# Designing a minibinder for a YcxB-like protein

A glutamate set among leucines and phenylalanines is the most distinctive residue of this binding site, a charge in otherwise oily company. It belongs to the target, a YcxB-like C-terminal domain-containing protein from Alteromonadales.

Target sequence: MTISYQFTLDKAYLEECFDESLPHSPHQTPKYGFAGSFIGIGMGLIIFTDIGGVAPYIMVGLGILEFISFYYRRPWWLTRQMWSRASNSTVTITLNEDGIESKNPYTESLLEWDQIKEIIHTPKGMLFVNYKGQQTYLSKAFMPADSESYIEKQIAVYKVKITR

Starting binder: HHHESHKERVARIEAEMERDMRKIYAIEEKFNEKLFKIYKANVKASKSKLEKIVYFLVYLRLKRWIRAIADWFAELLKPQ

Structure prediction before any mutation:
């Protein structure tokens, strides 16, 4: 049995992908701590020491840059994805006995069922985590109705953690 | 006359992407060499131990930034 469907990798899909995967991203940890530390230590050195030179000013500047980078991480990620060759292309997803096949006009990939460590159910989709820590997002909006049951059947023989 | 299987084609495509990613990371290494030279010059010019420590922390953070930029461009090679 094989389930196949298509969607367009447009901005709306990419926004959903980022928003649904963000709570489960390893980059979720607050970089505000590093930014704050660099700013605080740099300012402390300027105010309370006679260290001199430009070094503590560079430290403060890097902390500010870290804050700006983290604050704007969503539009930076989206811009990269929209610049990619695959943006606005038609993506074909095939669920079969081998795994989850993803194909677009430029490349293809296969996520084998035995390589899936965890499946995280998000409000709008499913997030597949492999043993390498890579994440693959599939929106439920385009899935055929029996896709979730098919996936559950295929992973039943493996040790896959299901997180809701 | 066996045709390449889907698994074999995906593996070949992934190997090609890895080669292209290695080119990006080779450029990162070149920038890391320049950054290290700048770091050494700053430490040599430093007048206090505290200033040298600050330059080391700055060096480590800039090195992470260079890696993050390299990773950013490497992600352009991946399908979504």
């Amino acid at each position: 049995m094989t389930i196949s469907y298509q969607f367009t990798l447009d901005k709306a899909y990419l926004e959903e992908c980022f928003d649904e995967s963000l709570p489960h991203s390893p980059h979720q940890t607050p970089k505000y701590g590093f930014a704050g530390s660099f700013i605080g230590i740099g300012m402390g050195l300027i105010i309370f020491t006679d260290i001199g030179g430009v070094a503590p000013y560079i430290m403060v500047g890097l902390g500010i840059l870290e804050f700006i980078s983290f604050y704007y991480r969503r539009p930076w990620w989206l811009t990269r994805q929209m610049w990619s060759r695959a943006s606005n292309s038609t993506v074909t997803i095939t669920l079969n006995e081998d795994g989850i096949e993803s194909k677009n006009p430029y490349t293809e990939s296969l996520l084998e069922w035995d390589q899936i460590k965890e499946i995280i159910h998000t409000p709008k989709g499913m997030l597949f985590v492999n043993y390498k820590g890579q994440q693959t997002y599939l929106s439920k909006a385009f899935m055929p109705a029996d896709s979730e049951s098919y996936i559950e059947k295929q992973i039943a023989v493996y040790k896959v953690k299901i997180t809701r | 006359h066996h045709h390449e299987s889907h698994k074999e084609r995906v593996a070949r495509i992934e190997a090609e992407m890895e080669r292209d990613m290695r080119k990006i990371y080779a450029i990162e290494e070149k920038f890391n060499e320049k950054l290290f030279k700048i770091y050494k010059a700053n430490v040599k010019a430093s007048k206090s131990k505290l200033e040298k420590i600050v330059y080391f922390l700055v060096y480590l953070r800039l090195k992470r930034w260079i890696r993050a930029i390299a990773d950013w461009f490497a992600e352009l090679l991946k399908p979504q």

The binder has 80 residues. Its first helix lies against the target's strands, near target Glu101 and Glu108. Its second runs along the target's helices, passing that distinctive glutamate, target Glu66.

All structures and outcomes here are computed, with effects judged from interface scores rather than measured in experiments. Each trial alters the working design, meaning the best binder so far. Residues belong to the binder unless marked as the target's.

1. What happens when Arg61, in the second helix, changes to Gly? Prediction: binding is greatly improved, and this becomes the working design. Arginine forms a salt bridge with target Glu66 and presses against target Phe34, Phe38 and Leu62, three residues that glycine only grazes. Trp65 loses a hydrogen bond, but Val54, Val58 and Arg64 gain contacts. The long, charged side chain may cost more in this hydrophobic patch than its salt bridge repays.

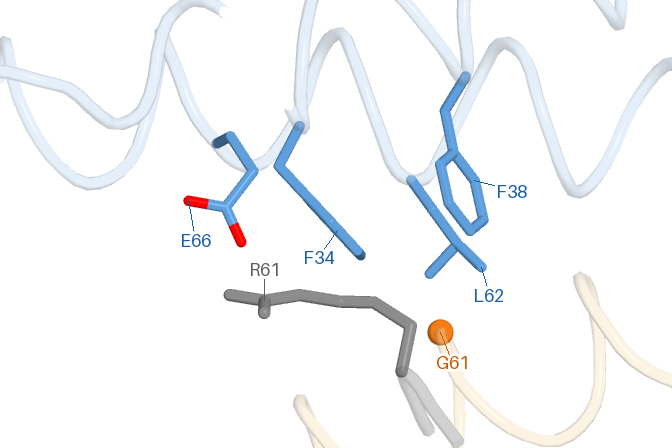
Arg61 to Gly, with the old side chain gray, the new residue orange, and target Phe34, Phe38, Leu62 and Glu66 blue. Only one of the repeated predictions is pictured each time, with dashes for its possible hydrogen bonds; only those that persist from model to model count as bonds in the text.

2. How does Glu75 to Gly, late in the second helix, fare? Prediction: binding is essentially unchanged, so the working design stays. Most contact with target Arg80 disappears, as does the hydrogen bond from Gln80 to target Gln81. Meanwhile Trp72 gains a hydrogen bond to the backbone of target Trp76, which may help offset the losses.

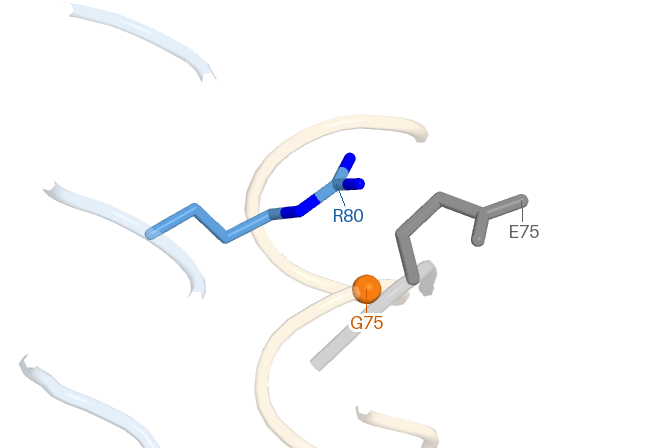
Glu75 to Gly beside target Arg80.

3. What about Lys7 to His in the first helix, with Glu51 to Lys and Trp72 to Phe in the second? Prediction: the variant is inferior by the score and is set aside. His7 touches target Asp98 but lacks lysine's salt bridge to target Glu112. Lys51 still meets target Ile51, and Phe72 still meets target Trp76 and Arg80. The lost charge pair or the smaller ring could be responsible, but no change is isolated.

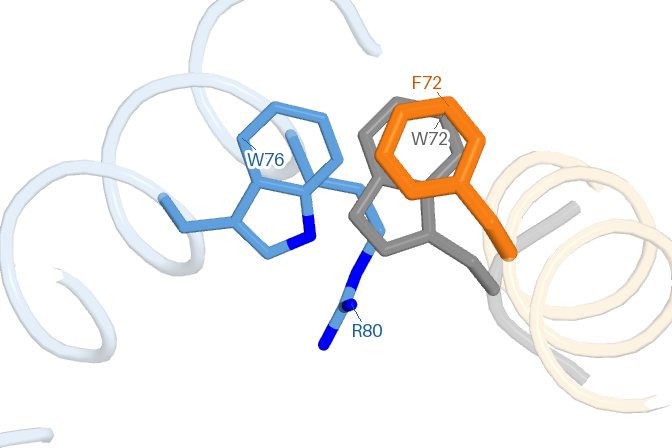
Trp72 to Phe with target Trp76 and Arg80.

4. Does Ile13 to Ser, in the first helix, make a difference? Prediction: binding stays about level, and the change is not kept. Isoleucine rests against target Glu108, whereas the shorter serine scarcely reaches target Thr107 and Glu108. A hydrophobic contact with this acidic strand residue apparently contributes little.

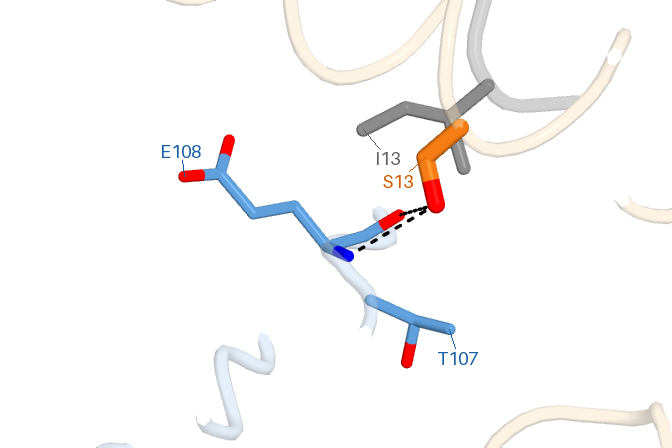
Ile13 to Ser near target Thr107 and Glu108.

5. What follows from Ser5 to Glu in the opening loop, plus Val58 to Ile and Gly61 to Arg in the second helix? Prediction: binding is reduced, and the working design stands. Position 5 has no lasting target contact either way, while Ile58 trades target Met59 for target Ile58 and Leu62. Arg61 recovers its salt bridge with target Glu66, but Val54 and Arg64 lose contacts. Trial 1 makes arginine the likeliest cause.

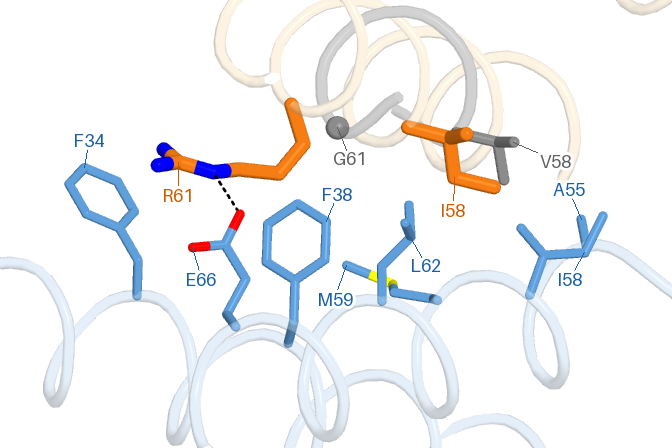
Val58 to Ile and Gly61 to Arg among target Phe34, Phe38, Ile58, Met59 and Glu66.

6. How do Lys7 to His, Val58 to Met and Leu62 to Lys act together? Prediction: the trio is expected to weaken binding sharply and is dropped. His7 replaces the salt bridge to target Glu112 with a hydrogen bond, and Met58 shifts from target Met59 to target Ile58. Midway along the second helix, Lys62 largely gives up leucine's contact with the target's own Leu62. Placing a charge against that oily surface is a plausible contributor.

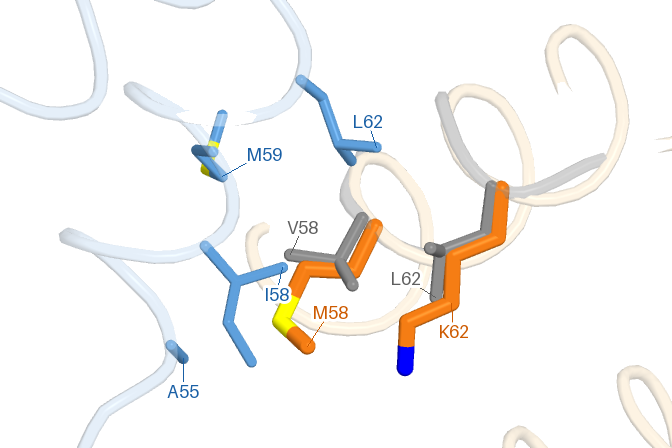
Val58 to Met and Leu62 to Lys facing target Ala55, Ile58, Met59 and Leu62.

7. What does Trp65 to Val do in the second helix? Prediction: the two designs are comparable by the score, so tryptophan stays. Its broad ring lies against target Leu62, Leu65 and Ser69, while valine merely brushes the two leucines. The contacts do not explain why losing so much packing costs so little.

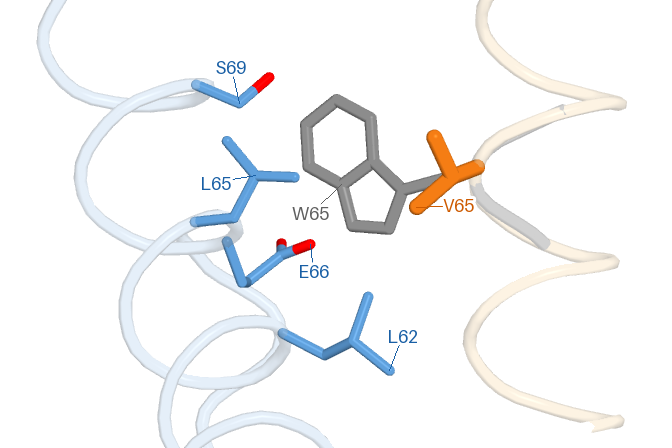
Trp65 to Val with target Leu62, Leu65, Glu66 and Ser69.

8. What is the effect of Leu62 to Pro alone? Prediction: binding is greatly reduced, and leucine remains. Leucine sits against target Leu62, but the proline variant cannot be placed reliably on the target. Proline lacks the backbone hydrogen that a helix needs for its internal bonding, so it probably distorts the second helix as well as removing a hydrophobic contact.

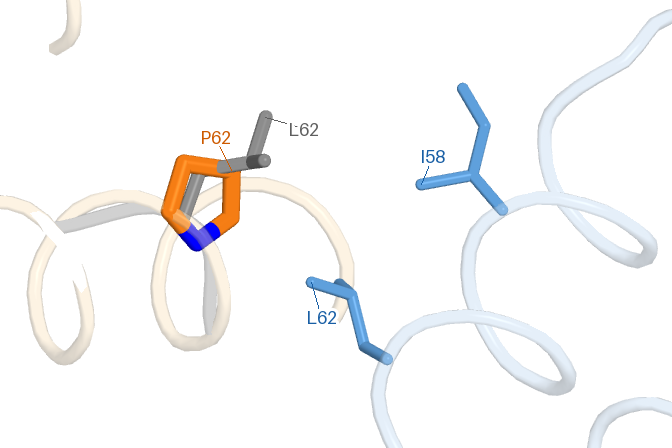
Leu62 to Pro near target Ile58 and Leu62.

9. How does the second helix take Val58 to Tyr with Leu76 to Arg? Prediction: this pair is far inferior by the score and is discarded. In the working design, Val58 contacts target Ala55 and Met59, and Leu76 contacts target Arg80, Trp83 and Ser84. The variant has no dependable bound arrangement, so explanations are tentative: tyrosine may be too bulky, and arginine may be repelled by target Arg80.

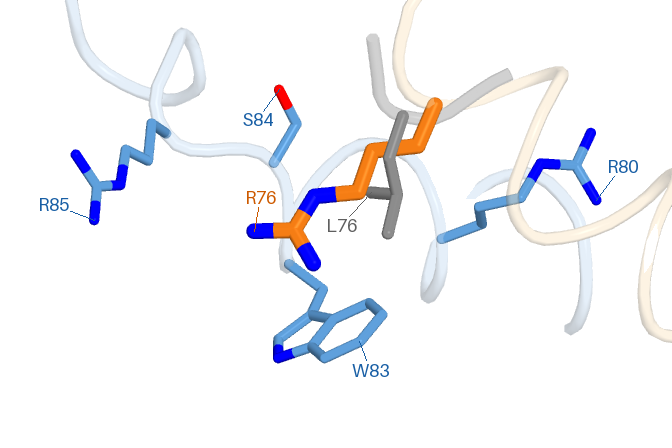
Leu76 to Arg with target Arg80, Trp83, Ser84 and Arg85.

10. What about Val58 to Lys with Glu75 to Pro, in the same helix? Prediction: binding is much reduced, and neither change is kept. The original residues touch target Ala55 and Met59, and target Arg80, respectively, but how the variant would sit is uncertain. Lysine could bury a charge in a hydrophobic patch, and proline could bend the helix. Either might suffice.

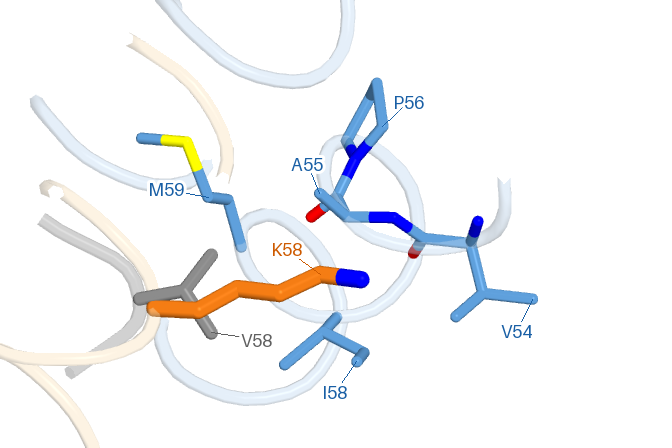
Val58 to Lys, with the variant laid onto the earlier design's pose, near target Ala55, Ile58 and Met59.

11. Does Glu51 to Met, early in the second helix, matter? Prediction: binding is effectively unchanged, and glutamate stays. Both side chains lean on target Ile51, although Arg64 loses contact with target Lys31 in the variant. This position seems to accept either a charged or a nonpolar side chain of similar length.

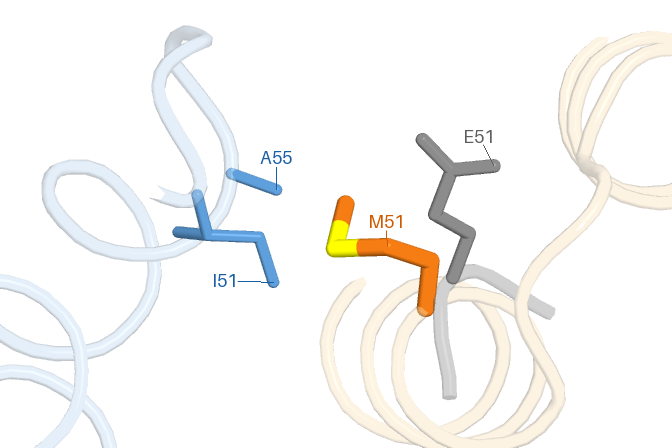
Glu51 to Met beside target Ile51 and Ala55.

12. How does Val58 to Leu fare by itself? Prediction: it roughly ties by the score, leaving valine in place. Leucine keeps the contact with target Ala55 and exchanges target Met59 for target Ile58. Elsewhere, Trp65 gains a contact while Tyr55 and Arg64 lose theirs with target Ala55 and Lys31. A slightly larger aliphatic side chain appears to fit without adding anything.

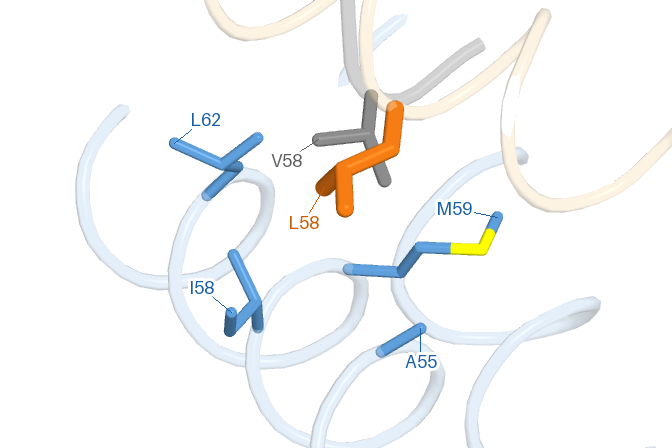
Val58 to Leu among target Ala55, Ile58, Met59 and Leu62.

13. What comes of His6 to Arg, in the first helix, together with Ile13 to Ser and Glu75 to Gly? Prediction: binding is improved, and all three enter the working design. Histidine simply touches target Glu101, whereas arginine forms salt bridges with target Asp98 and Glu101. Ser13 hydrogen-bonds to the backbone of target Glu108, and Gly75 nearly lets go of target Arg80. Those two changes are each neutral alone, which points to arginine complementing the acidic surface, though a joint effect is possible.

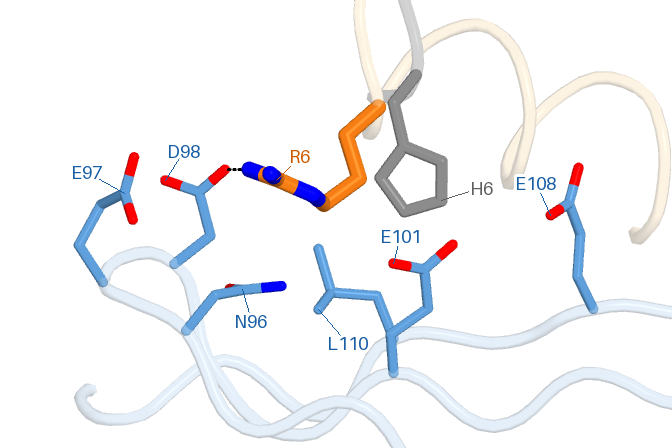
His6 to Arg with target Asp98, Glu101, Glu108 and Leu110.

14. What do Arg64 to Trp and Leu76 to Met do in the second helix? Prediction: the pair is superior by the score, and both are carried forward. Trp64 keeps arginine's contacts with target Lys31 and Phe34. It gives up a salt bridge to target Glu66 but removes a positive charge from beside target Lys31. Met76 retains target Arg80 and Trp83 and adds a backbone hydrogen bond to target Ser84. Less repulsion and the new bond may both help, but their shares cannot be separated.

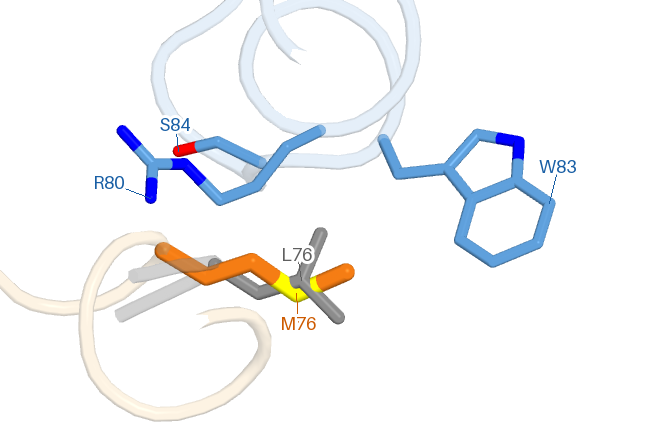
Leu76 to Met against target Arg80, Trp83 and Ser84.

15. What happens with Arg9 to Val in the first helix and Gln80 to Ile at the binder's tail? Prediction: these changes are expected to weaken binding and are not adopted. Valine cannot make arginine's salt bridges to target Glu101 and Glu108, and Arg6 also loses its bridge to target Asp98. Ile80 swaps a hydrogen bond with target Gln81 for contact with target Leu9. The lost polar interactions probably outweigh any relief from removing a like charge near target Lys103.

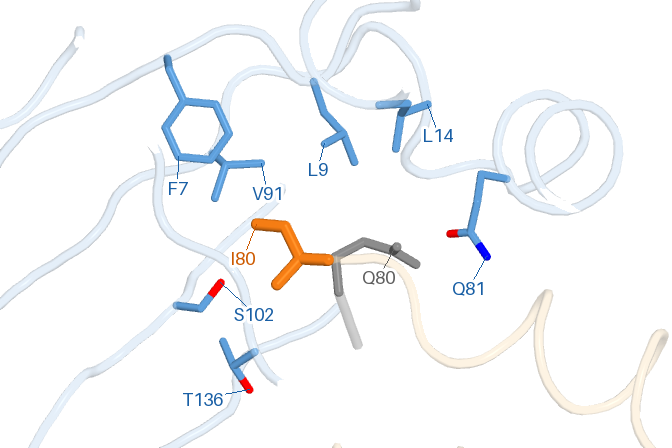
Gln80 to Ile near target Leu9, Leu14, Gln81 and Thr136.

16. How do Val10 to Ile and Trp65 to Tyr, one in each helix, compare with the working design? Prediction: binding is reduced, so both are left out. Ile10 keeps target Glu108, Ser109 and Leu110 and also reaches target Glu101, which loses its salt bridge with Arg9. Tyr65 hydrogen-bonds to target Glu66 but no longer touches target Ser69. Since position 65 tolerates valine in an earlier design, crowding by isoleucine is a reasonable but unproven suspect.

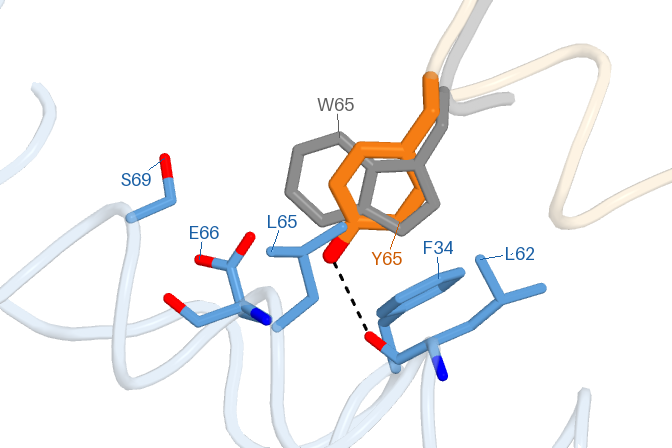
Trp65 to Tyr with target Phe34, Leu62, Leu65, Glu66 and Ser69.

17. What results from Leu50 to Phe and Leu57 to Phe in the second helix? Prediction: the variant is inferior by the score, and both leucines stay. Phe50 keeps target Ile51 but loses target Leu45. Phe57 adds target Phe38 to the existing contacts with target Ile41 and Met59, while Val10 and Val54 lose some packing. The rigid rings may fit this surface less closely than leucines do.

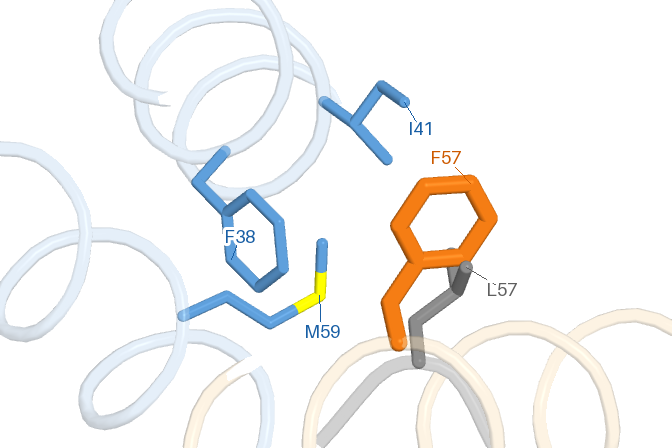
Leu57 to Phe beside target Phe38, Ile41 and Met59.

The best design overall is the one from trial 14. It carries His6 to Arg, Ile13 to Ser, Arg61 to Gly, Arg64 to Trp, Glu75 to Gly and Leu76 to Met. Its predicted binding is greatly improved over the start, and its interface is modelled with confidence.

Final binder: HHHESRKERVARSEAEMERDMRKIYAIEEKFNEKLFKIYKANVKASKSKLEKIVYFLVYLGLKWWIRAIADWFAGMLKPQ

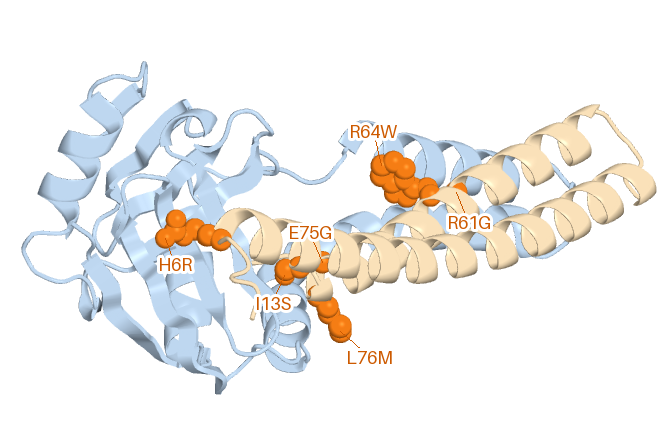
The whole final complex, with the target pale blue, the binder pale orange and the side chains that differ from the start as orange spheres.

Against the target's acidic strands and neighbouring loop, the predictions favor positive charge on the first helix. Arg6 and Arg9 pair with target Asp98, Glu101 and Glu108, while a compact Val10 lies against the strand and Ser13 bonds to its backbone.

Along the target's helices, they favor moderately sized aliphatic side chains at binder positions 50, 54, 57, 58 and 62, with valine or leucine serving at 58. The clearest single gain is glycine in place of arginine at 61, even at the cost of a salt bridge to target Glu66. Further on, the preferred design sets Trp64 against target Lys31 and Phe34, and Trp72 and Met76 against target Arg80 and Trp83, although these positions are only varied alongside others. Positions 13, 51, 65 and 75 each tolerate a quite different side chain.

The predictions argue against arginine at 61 and proline within the second helix. Less certainly, because the changes come in groups, they also argue against lysine at 58 or 62, aromatic rings at 50, 57 or 58, a positive charge facing target Arg80, and any change that costs the first helix its salt bridges.